# Nanobody design against a Lactiplantibacillus DUF4440 protein

The target was a DUF4440 domain-containing protein from Lactiplantibacillus. The site consisted mainly of β-strands and adjoining loops, and the binder was a 122-residue nanobody. All structures and binding outcomes described here were computed, and none was measured.

Target sequence: MTNKDVLALYRTYNQAMAARDVVTLNHLLTPSFTLTHMTGYQQSRAEWLSQIKDGTMGYQASKEHHVTIDQIDTAHWHLVGQNLVTASVYGGAVQDWPLTSEMQLAVVNGQLQILTAVVTTY

Starting nanobody: QVQLQESGGGLVQAGGSLRLSCAASGTIYNIIVMGWYRQAPGKERELVAGIDFFGRADYADSVKGRFTISRDNAKNTVYLQMNSLKPEDTAVYYCAVATTLRRPGGYEYDYWGQGTQVTVSS

Structure prediction before any mutation:
Amino acid sequence: MTNKDVLALYRTYNQAMAARDVVTLNHLLTPSFTLTHMTGYQQSRAEWLSQIKDGTMGYQASKEHHVTIDQIDTAHWHLVGQNLVTASVYGGAVQDWPLTSEMQLAVVNGQLQILTAVVTTY
Amino acid sequence: QVQLQESGGGLVQAGGSLRLSCAASGTIYNIIVMGWYRQAPGKERELVAGIDFFGRADYADSVKGRFTISRDNAKNTVYLQMNSLKPEDTAVYYCAVATTLRRPGGYEYDYWGQGTQVTVSS
Repeated sequence: MTNKDVLALYRTYNQAMAARDVVTLNHLLTPSFTLTHMTGYQQSRAEWLSQIKDGTMGYQASKEHHVTIDQIDTAHWHLVGQNLVTASVYGGAVQDWPLTSEMQLAVVNGQLQILTAVVTTY
Repeated sequence: QVQLQESGGGLVQAGGSLRLSCAASGTIYNIIVMGWYRQAPGKERELVAGIDFFGRADYADSVKGRFTISRDNAKNTVYLQMNSLKPEDTAVYYCAVATTLRRPGGYEYDYWGQGTQVTVSS
């Protein structure tokens, strides 16, 4: 696994999120995956994917602006991605969110997966 | 630019109730947290309540059980229901919003309303 594989996974993640493709997302995320929002609210994998499916987290598009990838060891990576995400969130209007996603990724059982995501703005 | 307009203040007898509203308008990107502060004459401005985009609320100890904060994400509007009002609740109440968070759980309120007077008589 290389930084190219990690970047490809990040792009697949954003494409799946924008398409609201929870099946693809489920395969990219570890069972213990959490997403921590900028307010400190932490969602489990199940809660986040459920909210994507029902439209509460109503993603529509994601435009990549910048990505930094650091390999920590043979099986672990740290990624910081900046994407402009178009979404309706919790009944709000559709708008563009300038999101920084800080991710920990690992090879788990021979498969590259996302362990955690922490989201802020840029 | 975000503009904030408070309403609902006024004069009320002790034990009474008031409901404050604050609507955000203008160029709105991502209103992450909305909150209410108050300032009594000769005192420092203090947090009353805050609510994040997900509906998670936090309250000052002095108002817990008496005040309820809520928000309507579709209208970019925050409300403060104030029950069992006491003379010590007399203050100018300010609406505030945070549109940028660079660290999880750390709010910095960027925009402030002009304030609305609440006067509680005995």

Numbering runs sequentially along each chain and follows no antibody scheme. Each mutant was made from and compared with the working design, the best design up to that point.

1. Consider Asn30Met + Asp52Asn + Phe54Ile + Leu101Tyr, which greatly worsened predicted binding. The substitutions spanned all three CDR loops: Asn30 had rested on target Trp97, Asp52 had hydrogen-bonded to target Thr39, Phe54 had met an aromatic patch, and Leu101 had lain against target Met38 and Thr39. The mutant could not be placed reliably on the target, and no single substitution could be blamed.

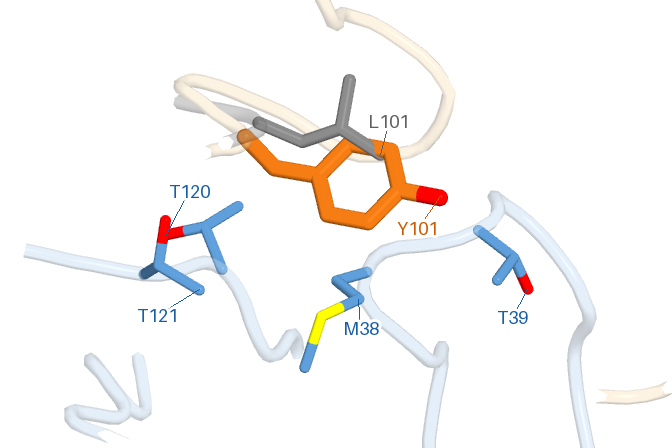
Leu101Tyr is shown near target Met38, Thr39, Thr120 and Thr121, with the old side chain gray, the new one orange and target residues blue. The close-ups each come from a single predicted structure, whose polar contacts are dashed; a bond that most other predictions lack is treated as absent in the text.

2. When Tyr107Trp was introduced, predicted binding improved greatly. In CDR3, Tyr107 had only grazed target Thr39, whereas tryptophan packed against it and hydrogen-bonded to its backbone. The indole ring offers a broader surface and an NH donor, which probably suited this target loop. This mutant became the working design.

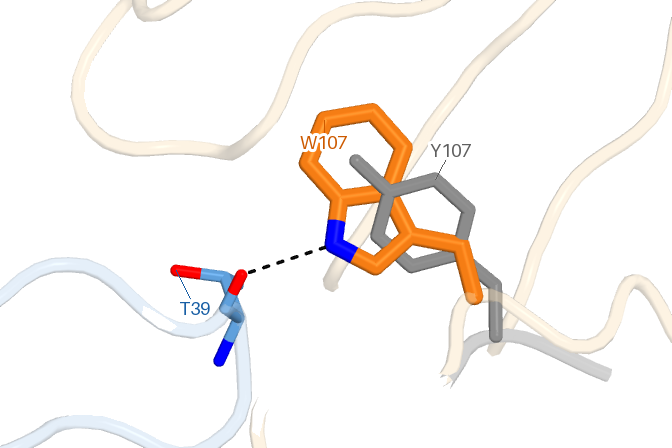
Tyr107Trp is shown beside target Thr39.

3. The Asn30Met form was predicted to grip the target far less tightly. In the working design, Asn30 of CDR1 hydrogen-bonded to target Gln95 and the backbone of Asp96 while resting on Trp97. Methionine touched target Trp97, Pro98 and Thr121 but made neither hydrogen bond, so added nonpolar contact apparently could not replace a well-placed amide.

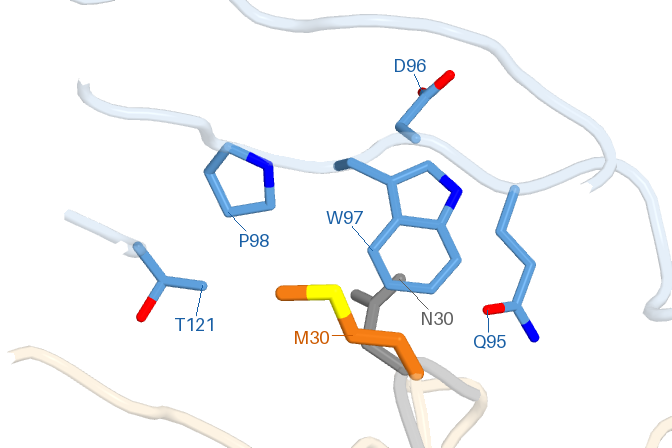
Asn30Met is shown with target Gln95, Asp96, Trp97, Pro98 and Thr121.

4. Consider Leu101Ile, which left predicted binding about the same. This CDR3 residue lost its packing against target Thr39 but kept Met38 and the hydrogen bonds to Thr121. Those bonds came from the binder's backbone, which may explain why a similar aliphatic side chain was tolerated. The working design kept leucine.

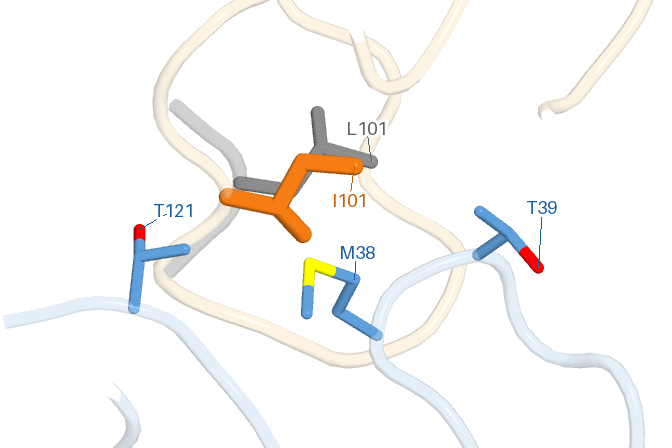
Leu101Ile is shown with target Met38, Thr39 and Thr121.

5. When Tyr29Met + Asn30Asp + Phe53Gly + Arg56Pro was introduced, predicted binding declined sharply, and no dependable complex emerged. Previously, Tyr29 and Asn30 had engaged the target strand from Gln95 to Trp97, Phe53 had covered target Val89 and Trp97, and Arg56 had leaned on target Tyr41. Aspartate lacks the amide donor, glycine removes a side chain and proline restricts the backbone, so any of these may have contributed.

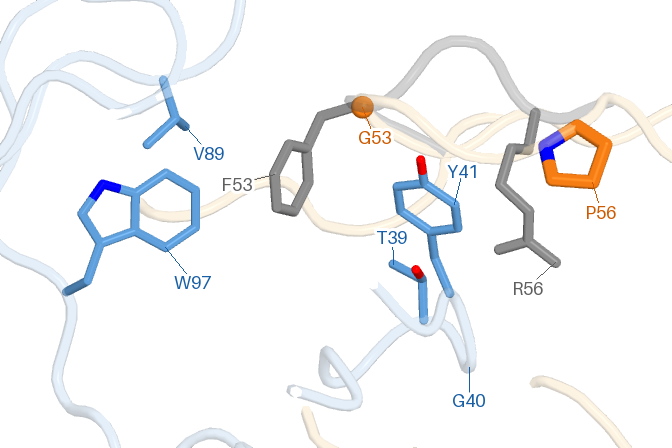
Arg56Pro and Phe53Gly are overlaid on the earlier design's pose, with target Thr39, Gly40, Tyr41, Val89 and Trp97.

6. The Leu101Phe + Arg103Gly + Trp107Tyr + Glu108Asp form gripped the target less tightly in the prediction. Phe101 still met target Met38 and Thr39 but lacked the backbone hydrogen bonds to Thr121, and Tyr107 made no lasting contact. Binder Asn30 also lost its bond to target Asp96, while positions 103 and 108 had little or no contact before or after. The lost bonds probably outweighed new packing by Ile32 on target Trp97 and Pro104 on target Thr36.

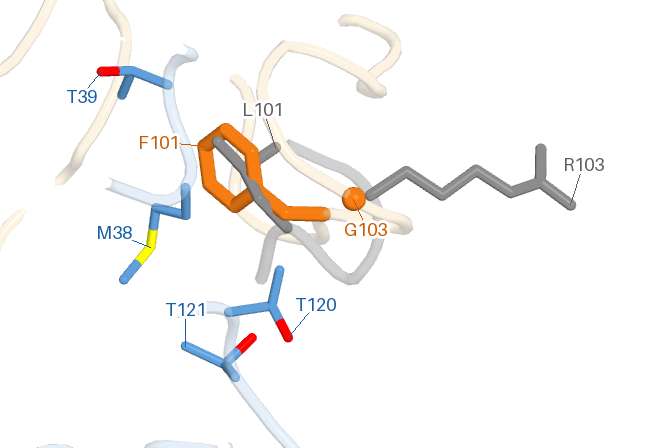
Leu101Phe and Arg103Gly are shown with target Met38, Thr39, Thr120 and Thr121.

7. Consider Phe54Trp, which made predicted binding much worse. Phe54 in CDR2 had nestled against target His37, Tyr41 and Tyr90, but with tryptophan the binder found no convincing position. This aromatic patch may have had room for a phenyl ring but not for the larger indole.

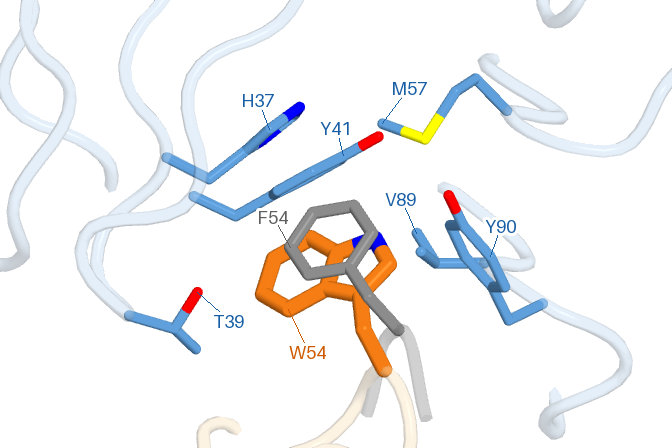
Phe54Trp is shown with target His37, Tyr41, Met57, Val89 and Tyr90.

8. When Asp52Ser + Arg56Ile + Leu101Phe + Gly105Ser was introduced, computed binding fell steeply. The original residues had contacted target Met38, Thr39, Tyr41 and Thr121, with Gly105 bonded backbone to backbone with Met38. Serine might have disfavored a CDR3 conformation open to glycine, but the mutant's placement was too uncertain to show a cause.

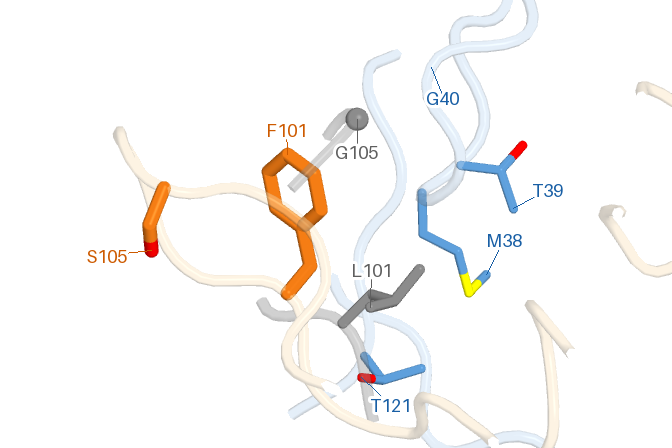
Leu101Phe and Gly105Ser are overlaid on the earlier design's pose, with target Met38, Thr39, Gly40 and Thr121.

9. The Ile32Leu + Asp52Thr + Thr100Ser + Leu101Ile form was predicted to hold the target far more weakly, and it gave no trustworthy complex. Ile32 had packed against target Met38, Asp52 had hydrogen-bonded to target Thr39, and Thr100 had only brushed target Thr121. Since Leu101Ile alone had been tolerated, the changes at 32 and 52 were plausible causes, though neither was tested separately.

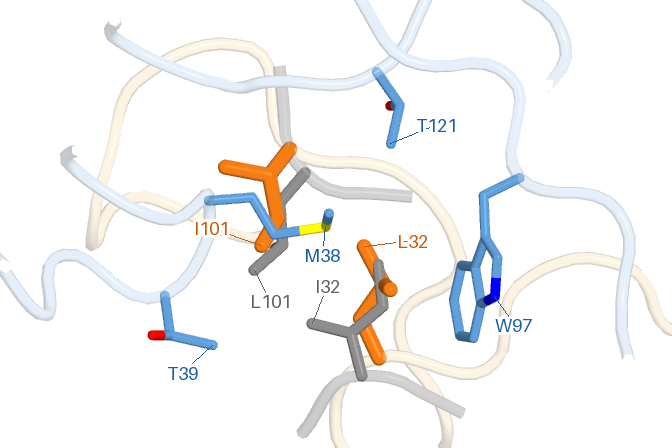
Leu101Ile and Ile32Leu are shown with target Met38, Thr39, Trp97 and Thr121.

10. Consider Phe53Leu, which improved predicted binding. Leucine kept this CDR2 position against target Val89 and Trp97, and neighboring Phe54 gained contact with target Met57 and Val89. The smaller hydrophobic side chain perhaps let that ring settle further into its patch. The substitution joined Tyr107Trp in the working design.

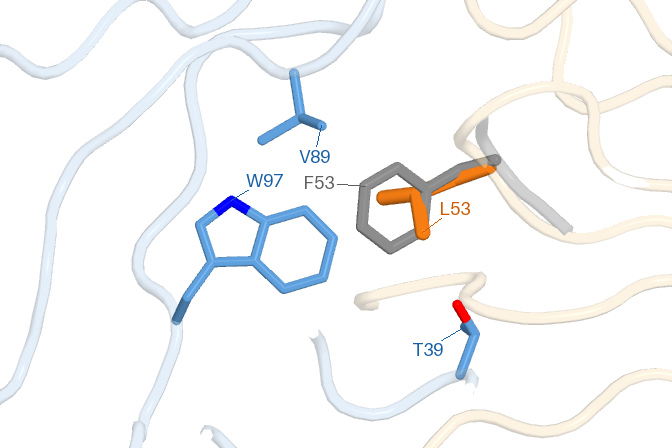
Phe53Leu is shown with target Thr39, Val89 and Trp97.

11. When Leu53Phe + Thr100Gly + Leu101Phe + Trp107Tyr was introduced, predicted binding declined greatly. Phe53 reached target Val89 but not Trp97, Tyr107 lost hold of target Thr39, and Phe54 parted from target Met57. Contacts at binder positions 100 and 101 were unchanged, so undoing both earlier gains was the likeliest explanation.

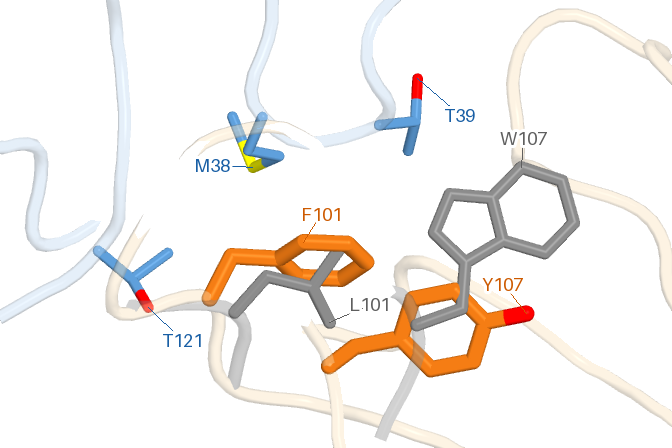
Leu101Phe and Trp107Tyr are shown with target Met38, Thr39 and Thr121.

12. The Val33His form was modelled as gripping the target less tightly. Val33 in CDR1 had only skimmed target Thr39, and histidine made no stable contact. However, Ile32 lost target Met38, and Leu101 lost both its packing on target Thr39 and its backbone-to-backbone bond with Thr121. The bulkier, more polar ring may have displaced nearby binder residues.

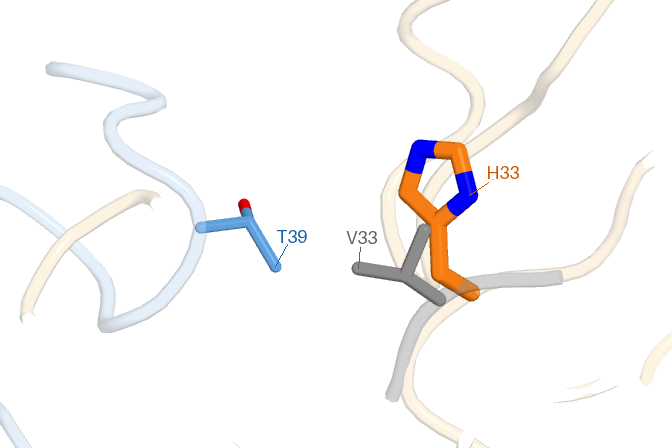
Val33His is shown beside target Thr39.

13. Consider Ala98Gly + Thr100Ser + Leu101Ile + Arg102Thr, which strengthened predicted binding. Within CDR3, Ser100 gained a hydrogen bond to target Thr121, and Ile101 preserved the contacts of leucine. Position 98 had no steady contact before or after, and position 102 remained marginal. The new bond might have helped, but this mutant could not separate the contributions. All four substitutions entered the working design.

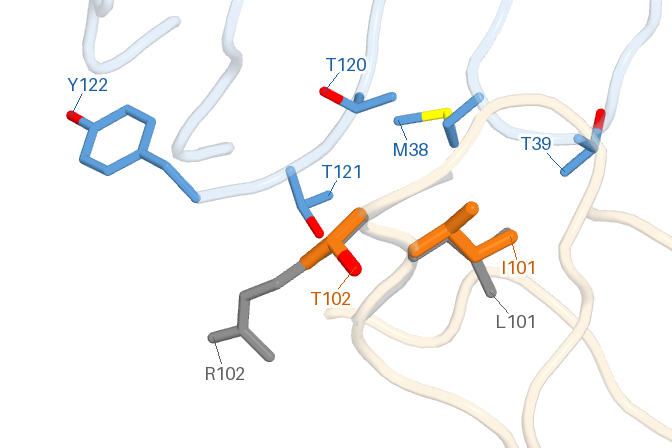
Leu101Ile and Arg102Thr are shown with target Met38, Thr39, Thr120, Thr121 and Tyr122.

14. When Thr102Arg was introduced, predicted binding held roughly steady. Either residue only brushed the target's C-terminal end. Binder Ser100 lost its hydrogen bond to target Thr121 at no evident cost, which suggested that the bond mattered little. Thr102 was retained.

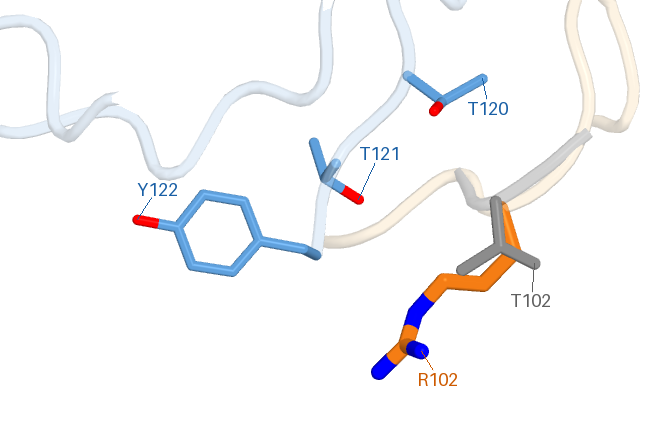
Thr102Arg is shown with target Thr120, Thr121 and Tyr122.

15. The Ser100Thr form was predicted to grip the target about as tightly. The hydrogen bond to target Thr121 gave way to a glancing contact, again suggesting that it was dispensable. The contacts therefore left the gain in mutant 13 unexplained, and Ala98Gly was never tested alone. Ser100 stayed.

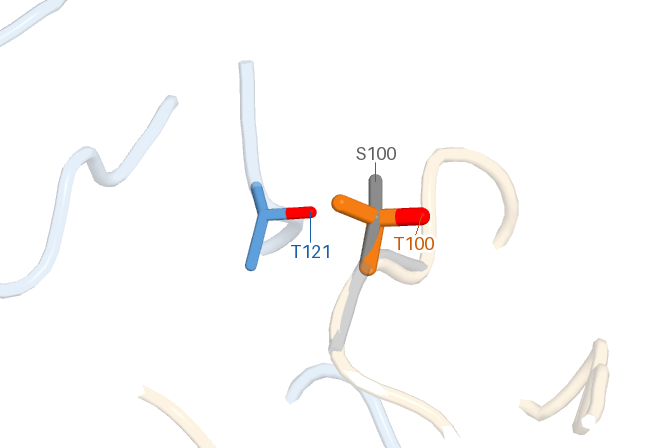
Ser100Thr is shown beside target Thr121.

16. Consider Tyr29Trp, which left predicted binding essentially unchanged. Both CDR1 residues hydrogen-bonded to target Gln95 through the binder's backbone, so the choice of aromatic ring probably mattered little. Tyr29 was kept.

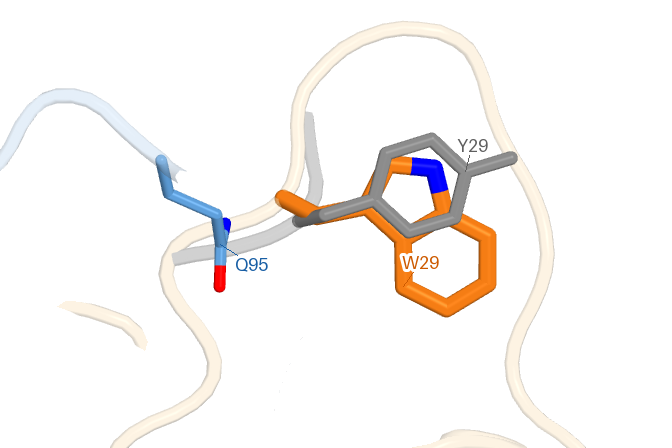
Tyr29Trp is shown beside target Gln95.

The best design was mutant 13, which carried Phe53Leu + Ala98Gly + Thr100Ser + Leu101Ile + Arg102Thr + Tyr107Trp. It was predicted to bind far better than the starting nanobody, with a confidently modelled interface.

Final nanobody: QVQLQESGGGLVQAGGSLRLSCAASGTIYNIIVMGWYRQAPGKERELVAGIDLFGRADYADSVKGRFTISRDNAKNTVYLQMNSLKPEDTAVYYCAVGTSITRPGGWEYDYWGQGTQVTVSS

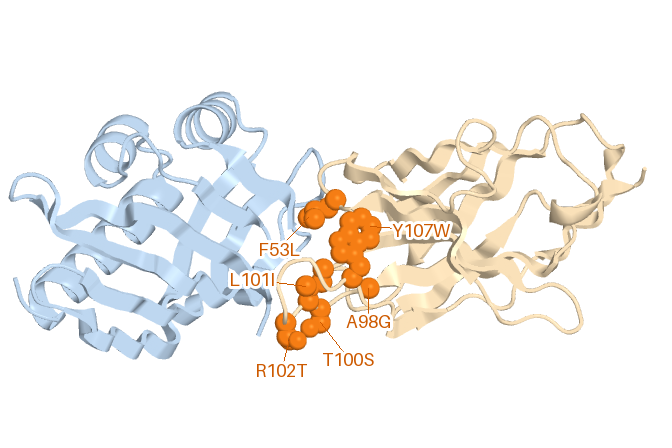
The final complex is shown with the target pale blue, the binder pale orange and side chains that differ from the start as orange spheres.

Overall, the predictions favored closely fitted hydrophobic side chains alongside hydrogen bonds to the target's backbone. Single substitutions gave the clearest evidence: tryptophan at 107 against target Thr39, leucine at 53 against target Val89 and Trp97, phenylalanine at 54 among target His37, Tyr41 and Tyr90, and asparagine at 30 for target Gln95 and Asp96. Leucine and isoleucine both suited position 101, whose backbone paired with target Thr121. Ile32, Asp52, Arg56 and Gly105 engaged the target from Met38 to Tyr41 and seemed worth keeping, although they were changed only in combinations. Binder positions 29, 100 and 102 tolerated the alternatives tried singly. The predictions disfavored methionine at 30, histidine at 33, tryptophan at 54 and a return to tyrosine at 107, as well as every combination tried that altered contacts in several CDR loops at once.